# Design review: a minibinder for a universal stress protein

The target was a universal stress protein from Gammaproteobacteria.

Target sequence: MSESDDLPPLLLCLDLEAGSRELACEAARYAARCHMPVRVVHVLQSPLDRRDRAGRLERLQALCHKLLPEVPETHIHLEEGVPEECIVAVAEHYSTGPILLGRRRRQTVERIYVGSTTSAVISLAQRPVLVIPLPVDHP

Starting binder: MARRFKLKPGHISIHPNPEEPPEGEELILVKSVEELREVLREVPEEGEGRYYSIDSELKKALRAR

Backbone model:
């Protein structure tokens, strides 16, 4: 029952850039259909982002309250450091299940997972990684 | 020792866009929510990586409702 029916939390990784709302919606859909809790992590990578930690946390919480209303504030994590290291550390600390990441297309980027953060998370996570493409709209 | 960046064998990644399989690896299609839950529960072990995609009907089911 417990292990065979319950899935550990989906770990949603948000950078709060363009596409983050769509990614949160995708996470909500997967979590609802697969009956799993959600944890959210955002990583403050740059010194400028770290100076406004409180503002970043407020934006993260507002997005989650709107799009992931079942996620309690204790499951919303703000970390400082290297993104892939922080993501894996959160996953390990809270024993999460699959990690959900977004990948943005770029004009010159190969489709294979050459991006350093995504590739590093896949290599280090020891759990499934769900990679959601976030297309760039061309009006 | 500690800083090798090789991808470890036994990785599990799920890619809803089937047009992006890496090189010649077999892309395994997930066709139902039950199958998806099994894949999401997998624990990578030593061995080849497993690369999943999601069937078009499953993608519609995930977005419906």
């Amino acid at each position: 029952m417990s292990e065979s029916d319950d899935l550990p939390p989906l770990l949603l990784c948000l950078d709060l850039e363009a596409g983050s709302r769509e990614l949160a919606c995708e996470a909500a859909r997967y979590a609802a259909r697969c009956h799993m809790p959600v944890r959210v992590v955002h990583v403050l990578q740059s010194p400028l982002d770290r100076r406004d930690r409180a503002g970043r946390l407020e934006r993260l919480q507002a997005l989650c309250h709107k799009l992931l209303p079942e996620v309690p504030e204790t499951h919303i994590h703000l970390e400082e450091g290297v993104p892939e290291e922080c993501i894996v550390a959160v996953a390990e600390h809270y024993s999460t299940g699959p990690i959900l990441l977004g990948r943005r297309r770029r004009q010159t980027v190969e489709r294979i997972y050459v991006g350093s953060t995504t590739s590093a998370v896949i290599s280090l996570a020891q759990r499934p990684v769900l990679v959601i493409p976030l297309p760039v709209d061309h009006p | 020792m500690a800083r090798r960046f090789k991808l470890k064998p036994g990785h599990i990644s799920i890619h809803p866009n089937p047009e992006e399989p890496p090189e010649g690896e077999e892309l395994i299609l997930v066709k139902s929510v039950e199958e998806l839950r099994e894949v999401l529960r997998e624990v990578p072990e030593e061995g080849e990586g497993r690369y999943y995609s999601i069937d078009s009907e499953l993608k519609k089911a995930l977005r419906a409702r």

All structures here were computed, and every effect on binding was judged from a predicted interface rather than measured.

## The binder's strands and the target face around Y30

In the K6T and I54Y mutant, predicted recognition of the target was far poorer than in the baseline, the best design so far and at this point the starting binder. K6, in a binder loop, had made no lasting contact, while I54, on the third strand, had rested against target Y30. The mutant could not be placed reliably on the target. A bulkier tyrosine may have crowded Y30, but the two edits were not separated.

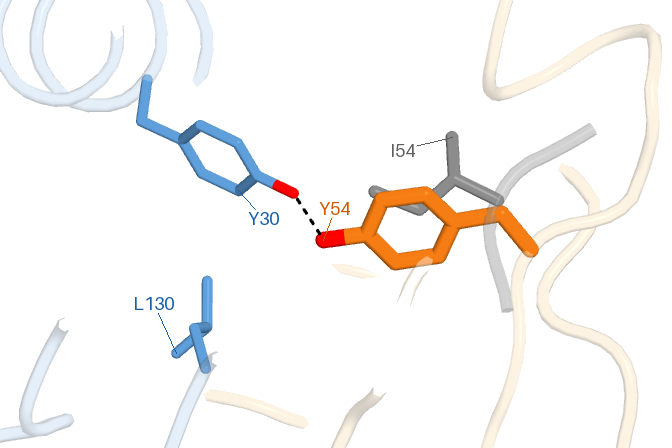
Close-up of I54Y with target Y30 and L130, showing the old side chain in gray, the new one in orange and target residues in blue. The close-ups each come from a single predicted structure, whose polar contacts are dashed; the text goes by what most predictions agree on, which may be fewer bonds.

With I12L and E19D, predicted binding fell steeply, and again no trustworthy complex emerged. I12, on the binder's first strand, had packed against target P128 and formed a backbone hydrogen bond with target V129. Loop residue E19 had no regular partner. Leucine favors strands less than the β-branched isoleucine and might have loosened this pairing, although E19D could also have contributed.

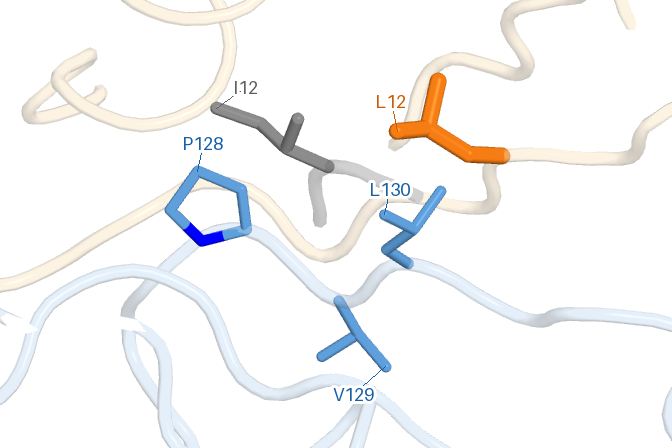
I12L laid onto the earlier design's pose, with target P128, V129 and L130.

The computed effect of I14M and L36Q was severely detrimental. I14 had paired its backbone with target V129 and V131 while its side chain lay on target L130. L36, on the binder's first helix, had covered target Y30 and C34. The mutant's placement was too uncertain to reveal new contacts. Either a flexible methionine in the strand or a polar glutamine on that hydrophobic patch could have been responsible.

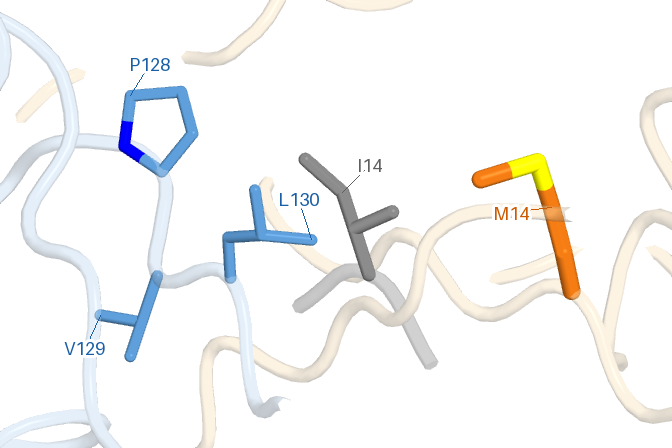
I14M laid onto the earlier design's pose, with target P128, V129 and L130.

## The C-terminal tail

The mutant carrying R3E and A64V was predicted to come out ahead of the baseline. Binder position 3 stayed clear of the target with either side chain. In the tail, A64 had offered a backbone hydrogen bond to target R33, whereas V64 nestled against E26, R29 and Y30 on the same target helix.

The neighboring binder residues also rearranged. R63 gave up its salt bridge to target E26, but escaped the like charge of target R29 and hydrogen-bonded to that residue through backbone instead. R65 gained packing and a backbone hydrogen bond with target E26. The larger nonpolar side chain plausibly seated the tail better, though a contribution from R3E could not be excluded. Both edits were carried forward.

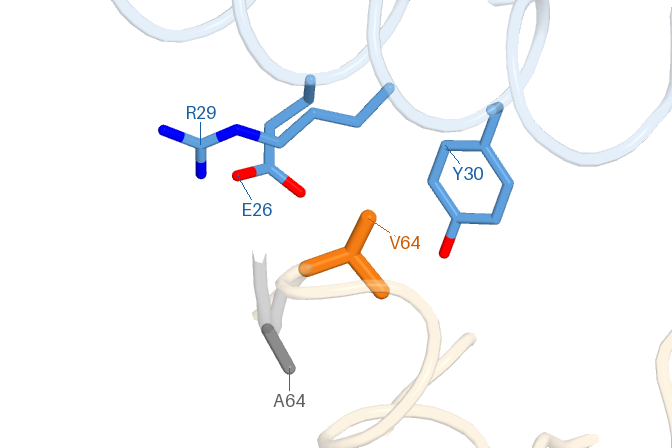
A64V with target E26, R29 and Y30, the old binder laid onto the new pose.

## The outlying loops and the first helix

With P21V and L27V added, the target was expected to be held much more weakly. Both positions lay in binder loops and had no sustained contact with the target before or after the edits, yet the binder docked in a different arrangement. Any effect was presumably indirect, through the binder's own shape.

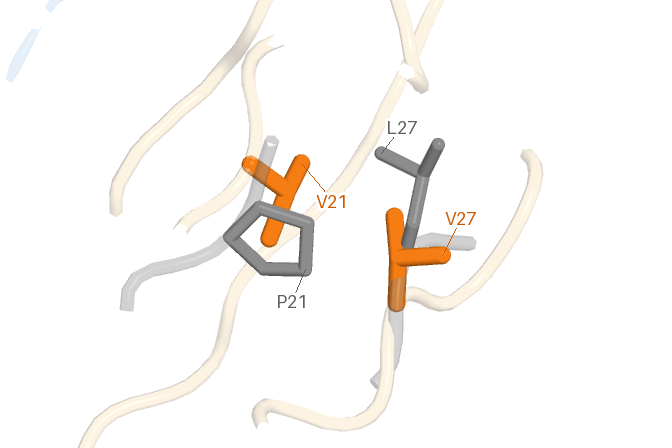
P21V and L27V, the old binder laid onto the new pose, with no target residue near enough to draw.

In the mutant with P21V alone, modelled recognition was also far below the baseline. V21 remained off the interface, and the binder again adopted another orientation. Proline restricts the backbone, so its removal may have altered the loop in this design, but the contacts offered no explanation.

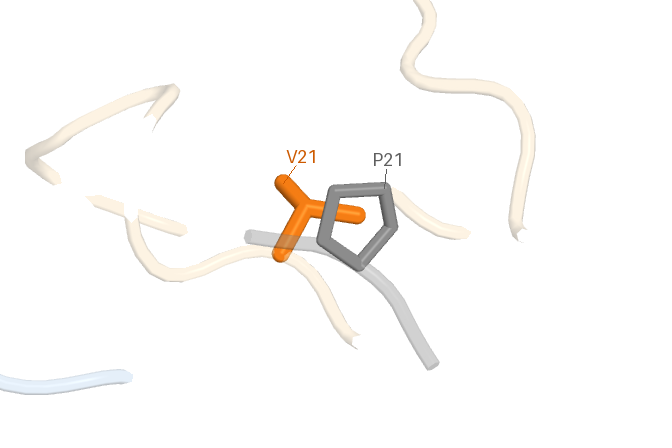
P21V, the old binder laid onto the new pose, with no target residue in range.

When L27V was combined with D55S, predicted binding dropped sharply. Neither loop position engaged the target in either form. The binder nevertheless shifted, and packing was lost between binder S13 and target I122, binder I54 and target Y30, and binder R65 and target E26. The disturbance thus reached the strands as well as the tail.

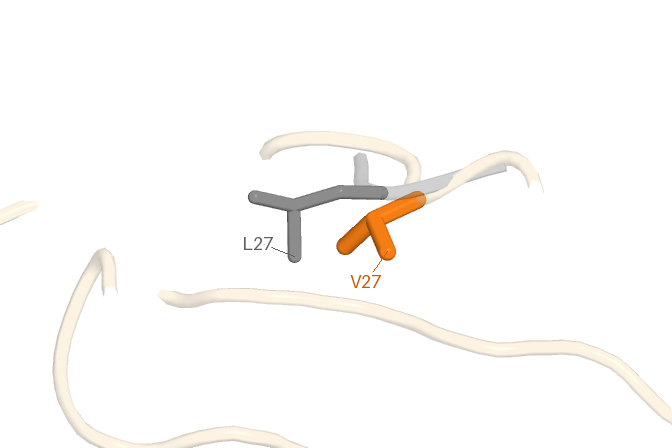
L27V, the old binder laid onto the new pose, with no target residue close by.

The predicted effect of L40F together with Y51R was strongly unfavorable. L40, on the binder's first helix, had sat against target C34 and P98, but F40 found no consistent contact as the binder moved. Position 51, on the third strand, had no target partner as tyrosine or arginine. Binder I54 also left target Y30, and both R63 and V64 in the tail lost hold of target R29. This mutant alone could not show which edit caused the movement.

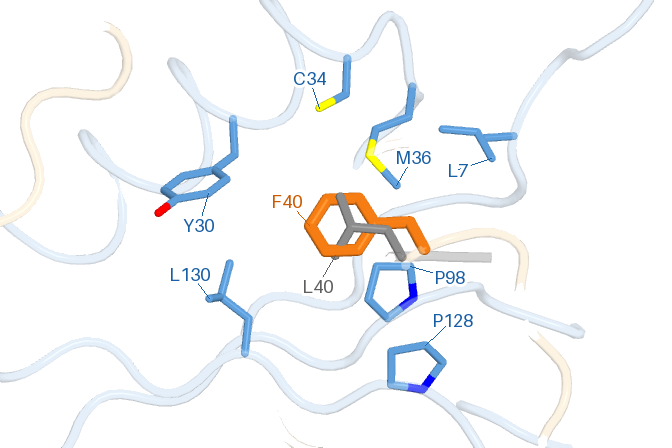
L40F with target L7, Y30, C34, M36, P98, P128 and L130.

On its own, D55S was computed to finish behind the baseline. The residue did not engage the target as aspartate or serine, but the adjacent binder I54 lost its packing on target Y30, and binder R65 its packing on target E26. The aspartate may have helped shape the turn leading toward the binder's second helix and tail.

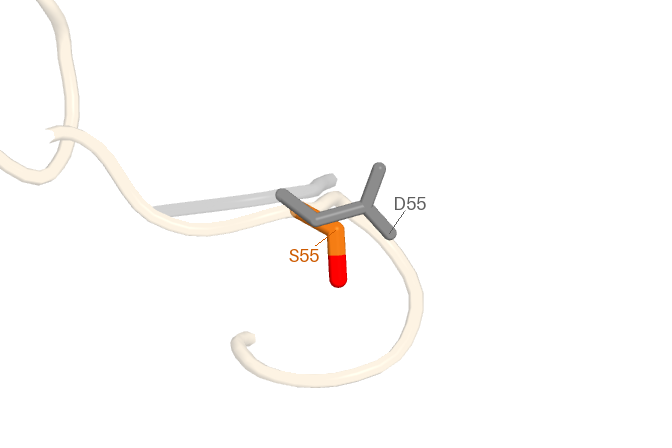
D55S, with no target residue near enough to draw.

With V43I and P44I, the modelled hold on the target became far weaker. In the loop after the binder's first helix, V43 had only grazed target Q126, while P44 had fitted against target Q126 and R127. No dependable placement was found for the mutant. Losing the rigid proline may have reshaped the loop, though the extra bulk at position 43 was not tested separately.

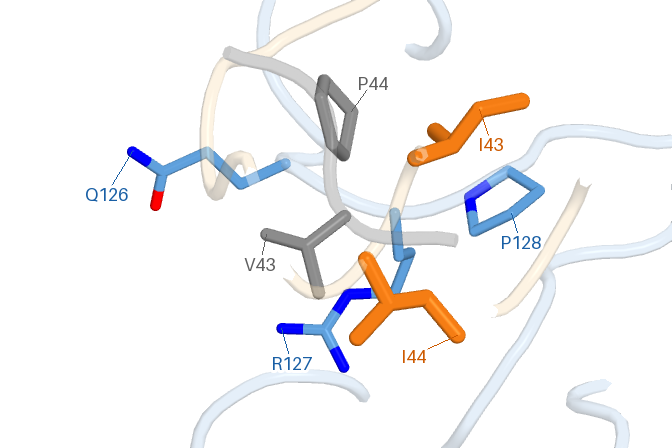
P44I and V43I laid onto the earlier design's pose, with target Q126, R127 and P128.

In the K31R mutant, predicted recognition was poorer than in the baseline. The edit preserved the positive charge in the loop before the binder's first helix, and neither side chain settled on the target. The binder shifted somewhat, for reasons the contacts did not reveal.

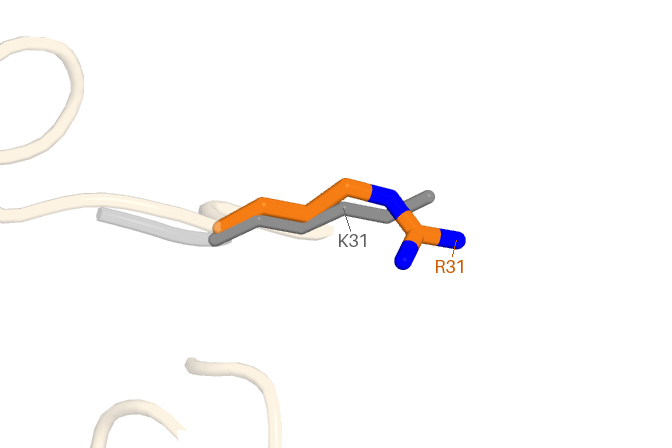
K31R, with no target residue in range.

## The first strand and the loops beyond it

Making H11N and E20P sent predicted binding far down. H11, on the binder's first strand, had leaned on target I122. In a different docking arrangement, N11 instead hydrogen-bonded to target E26 and packed against target I132. Loop position 20 had no stable contact before or after. The new contacts evidently did not make up for the original fit, but either the loss of the histidine ring or the added proline could have prompted the change.

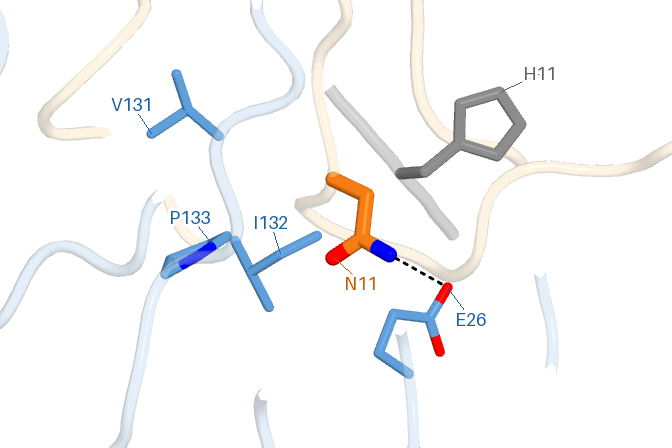
H11N with target E26, V131, I132 and P133, the old binder laid onto the new pose.

The computed effect of L27V alone was detrimental. Position 27 still lay away from the target, but the binder shifted and its S13 came off target I122. L27V and D55S had therefore each lowered predicted binding separately on this baseline, and each reproduced part of the contact loss seen when they were combined.

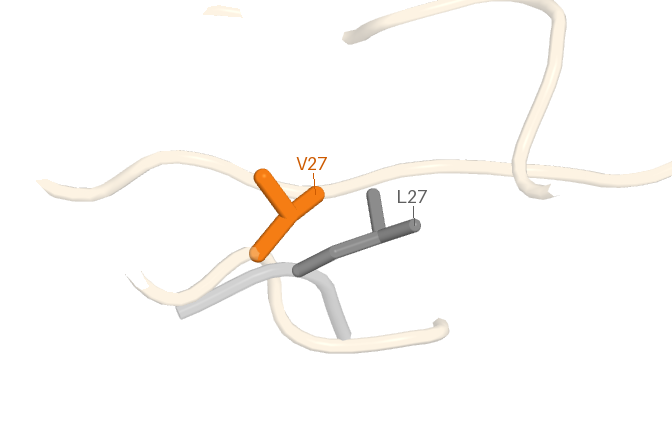
L27V, the old binder laid onto the new pose, with no target residue close enough to show.

P16K was predicted to land far behind the baseline. P16, just past the binder's first strand, had tucked against target L130 and I132. K16 instead made a hydrogen bond to target Q126, with the binder oriented differently. A long, charged side chain was probably a poor substitute for a compact ring on this nonpolar surface.

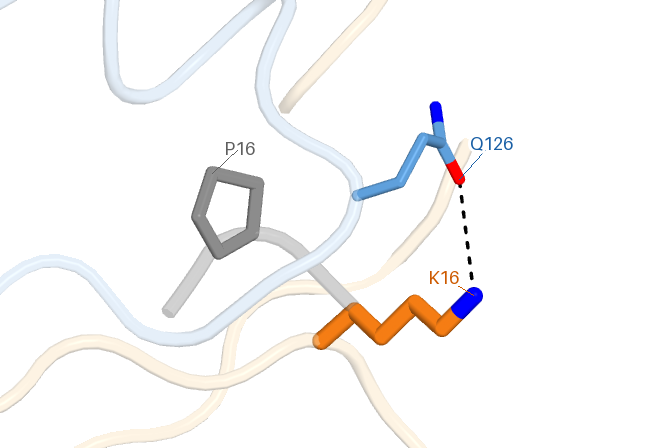
P16K with target Q126, the old binder laid onto the new pose.

## Helix position 40 and the outlying loops

With L40F alone, the target was expected to be held more tightly. The phenylalanine kept the leucine's contacts with target C34 and P98 and also reached target L7, M36 and L130. The larger ring appeared to fill this hydrophobic pocket more completely. Because the same edit had fared badly alongside Y51R on the same baseline, that earlier loss pointed to Y51R or to the combination. L40F was carried forward.

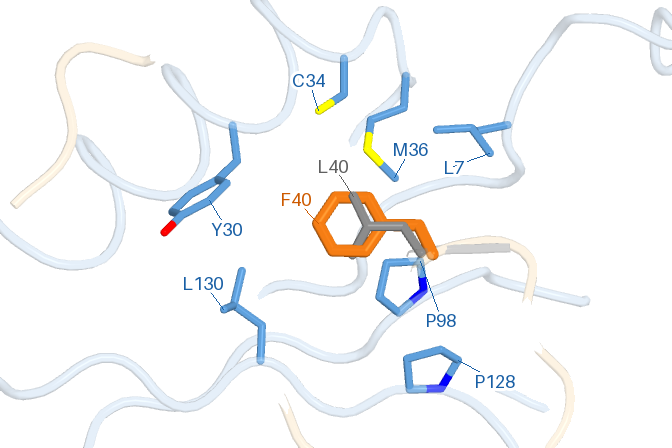
L40F with target L7, Y30, C34, M36, P98, P128 and L130.

When P21V and L27V were tried again, now alongside F40, predicted recognition improved over the baseline. Neither valine made a persistent target contact, and binder R41 lost a hydrogen bond to the backbone of target D5, so these contacts did not account for the gain. The same pair had done far worse with L40 in place. Perhaps the better-filled pocket steadied the complex enough to accommodate altered loops. Both edits joined the baseline.

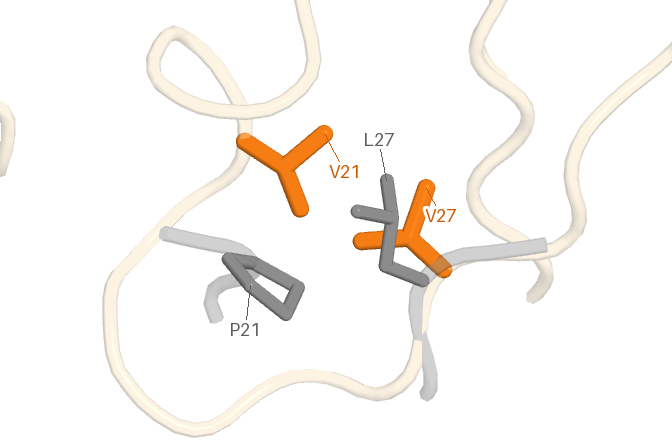
P21V and L27V, with no target residue near enough to draw.

With F40E, predicted binding plunged. F40 had been enclosed by target L7, C34, M36 and P98. E40 left that pocket as the binder docked elsewhere, touching target T118 and hydrogen-bonding to the backbone of target S119. Burying a carboxylate among nonpolar side chains is costly, which probably disfavored the original arrangement. F40 was retained.

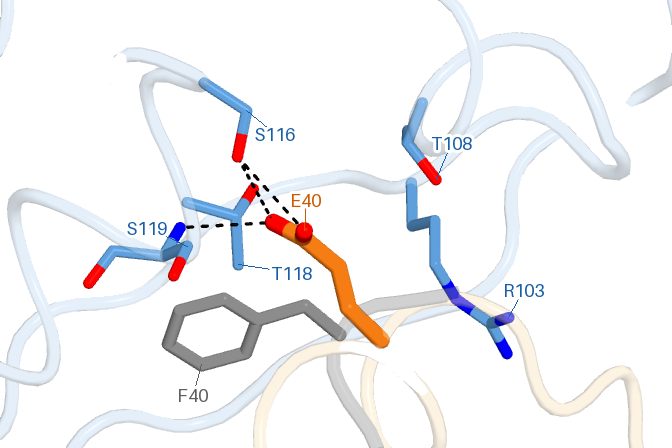
F40E with target R103, T108, S116, T118 and S119, the old binder laid onto the new pose.

## The resulting interface

The best design carried R3E, P21V, L27V, L40F and A64V. Its interface was modelled with confidence, and its predicted binding was far better than that of the starting binder.

Final binder: MAERFKLKPGHISIHPNPEEVPEGEEVILVKSVEELREVFREVPEEGEGRYYSIDSELKKALRVR

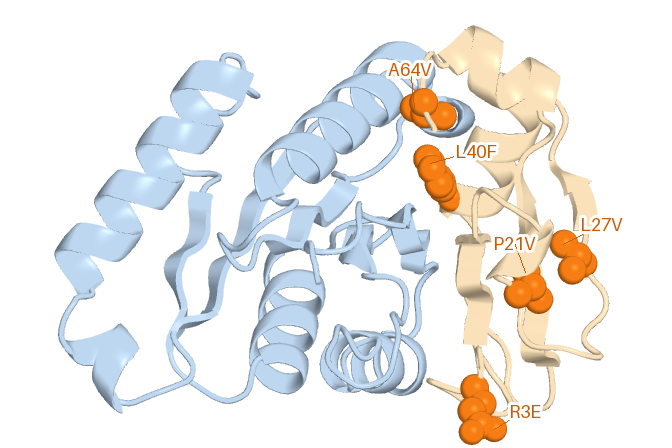
The whole final complex, with the target pale blue, the binder pale orange and the side chains that differ from the start shown as orange spheres.

The predictions favored a binder strand paired with the target's strand at V129 and V131. Binder I12 and I14 supplied the backbone hydrogen bonds and nonpolar packing, H11 and S13 met target I122, and the compact P16 covered target L130 and I132. Lysine at position 16 was strongly disfavored. The edits at 11, 12 and 14 also fared badly, though always with a second edit present.

On the binder's first helix, the predictions favored a large hydrophobic side chain at position 40, with phenylalanine ahead of leucine and glutamate far behind phenylalanine. Binder L36 covered target Y30 and C34, while R37 and R41 hydrogen-bonded to target backbone and P44 met target Q126 and R127. Binder I54, L62 and V64 gave further nonpolar cover to target Y30, with the tail running along target E26 and R29. The final model also showed salt bridges from binder E20 to target R103 and R105, whose contribution was not isolated.

Overall, the predictions favored intact strand pairing, a filled hydrophobic pocket and a closely packed tail. They argued against placing charges on the nonpolar patches, and against treating residues outside the interface as free to change: K31R and D55S each lowered predicted binding, and the valines at 21 and 27 helped only as a pair in the design that already had F40.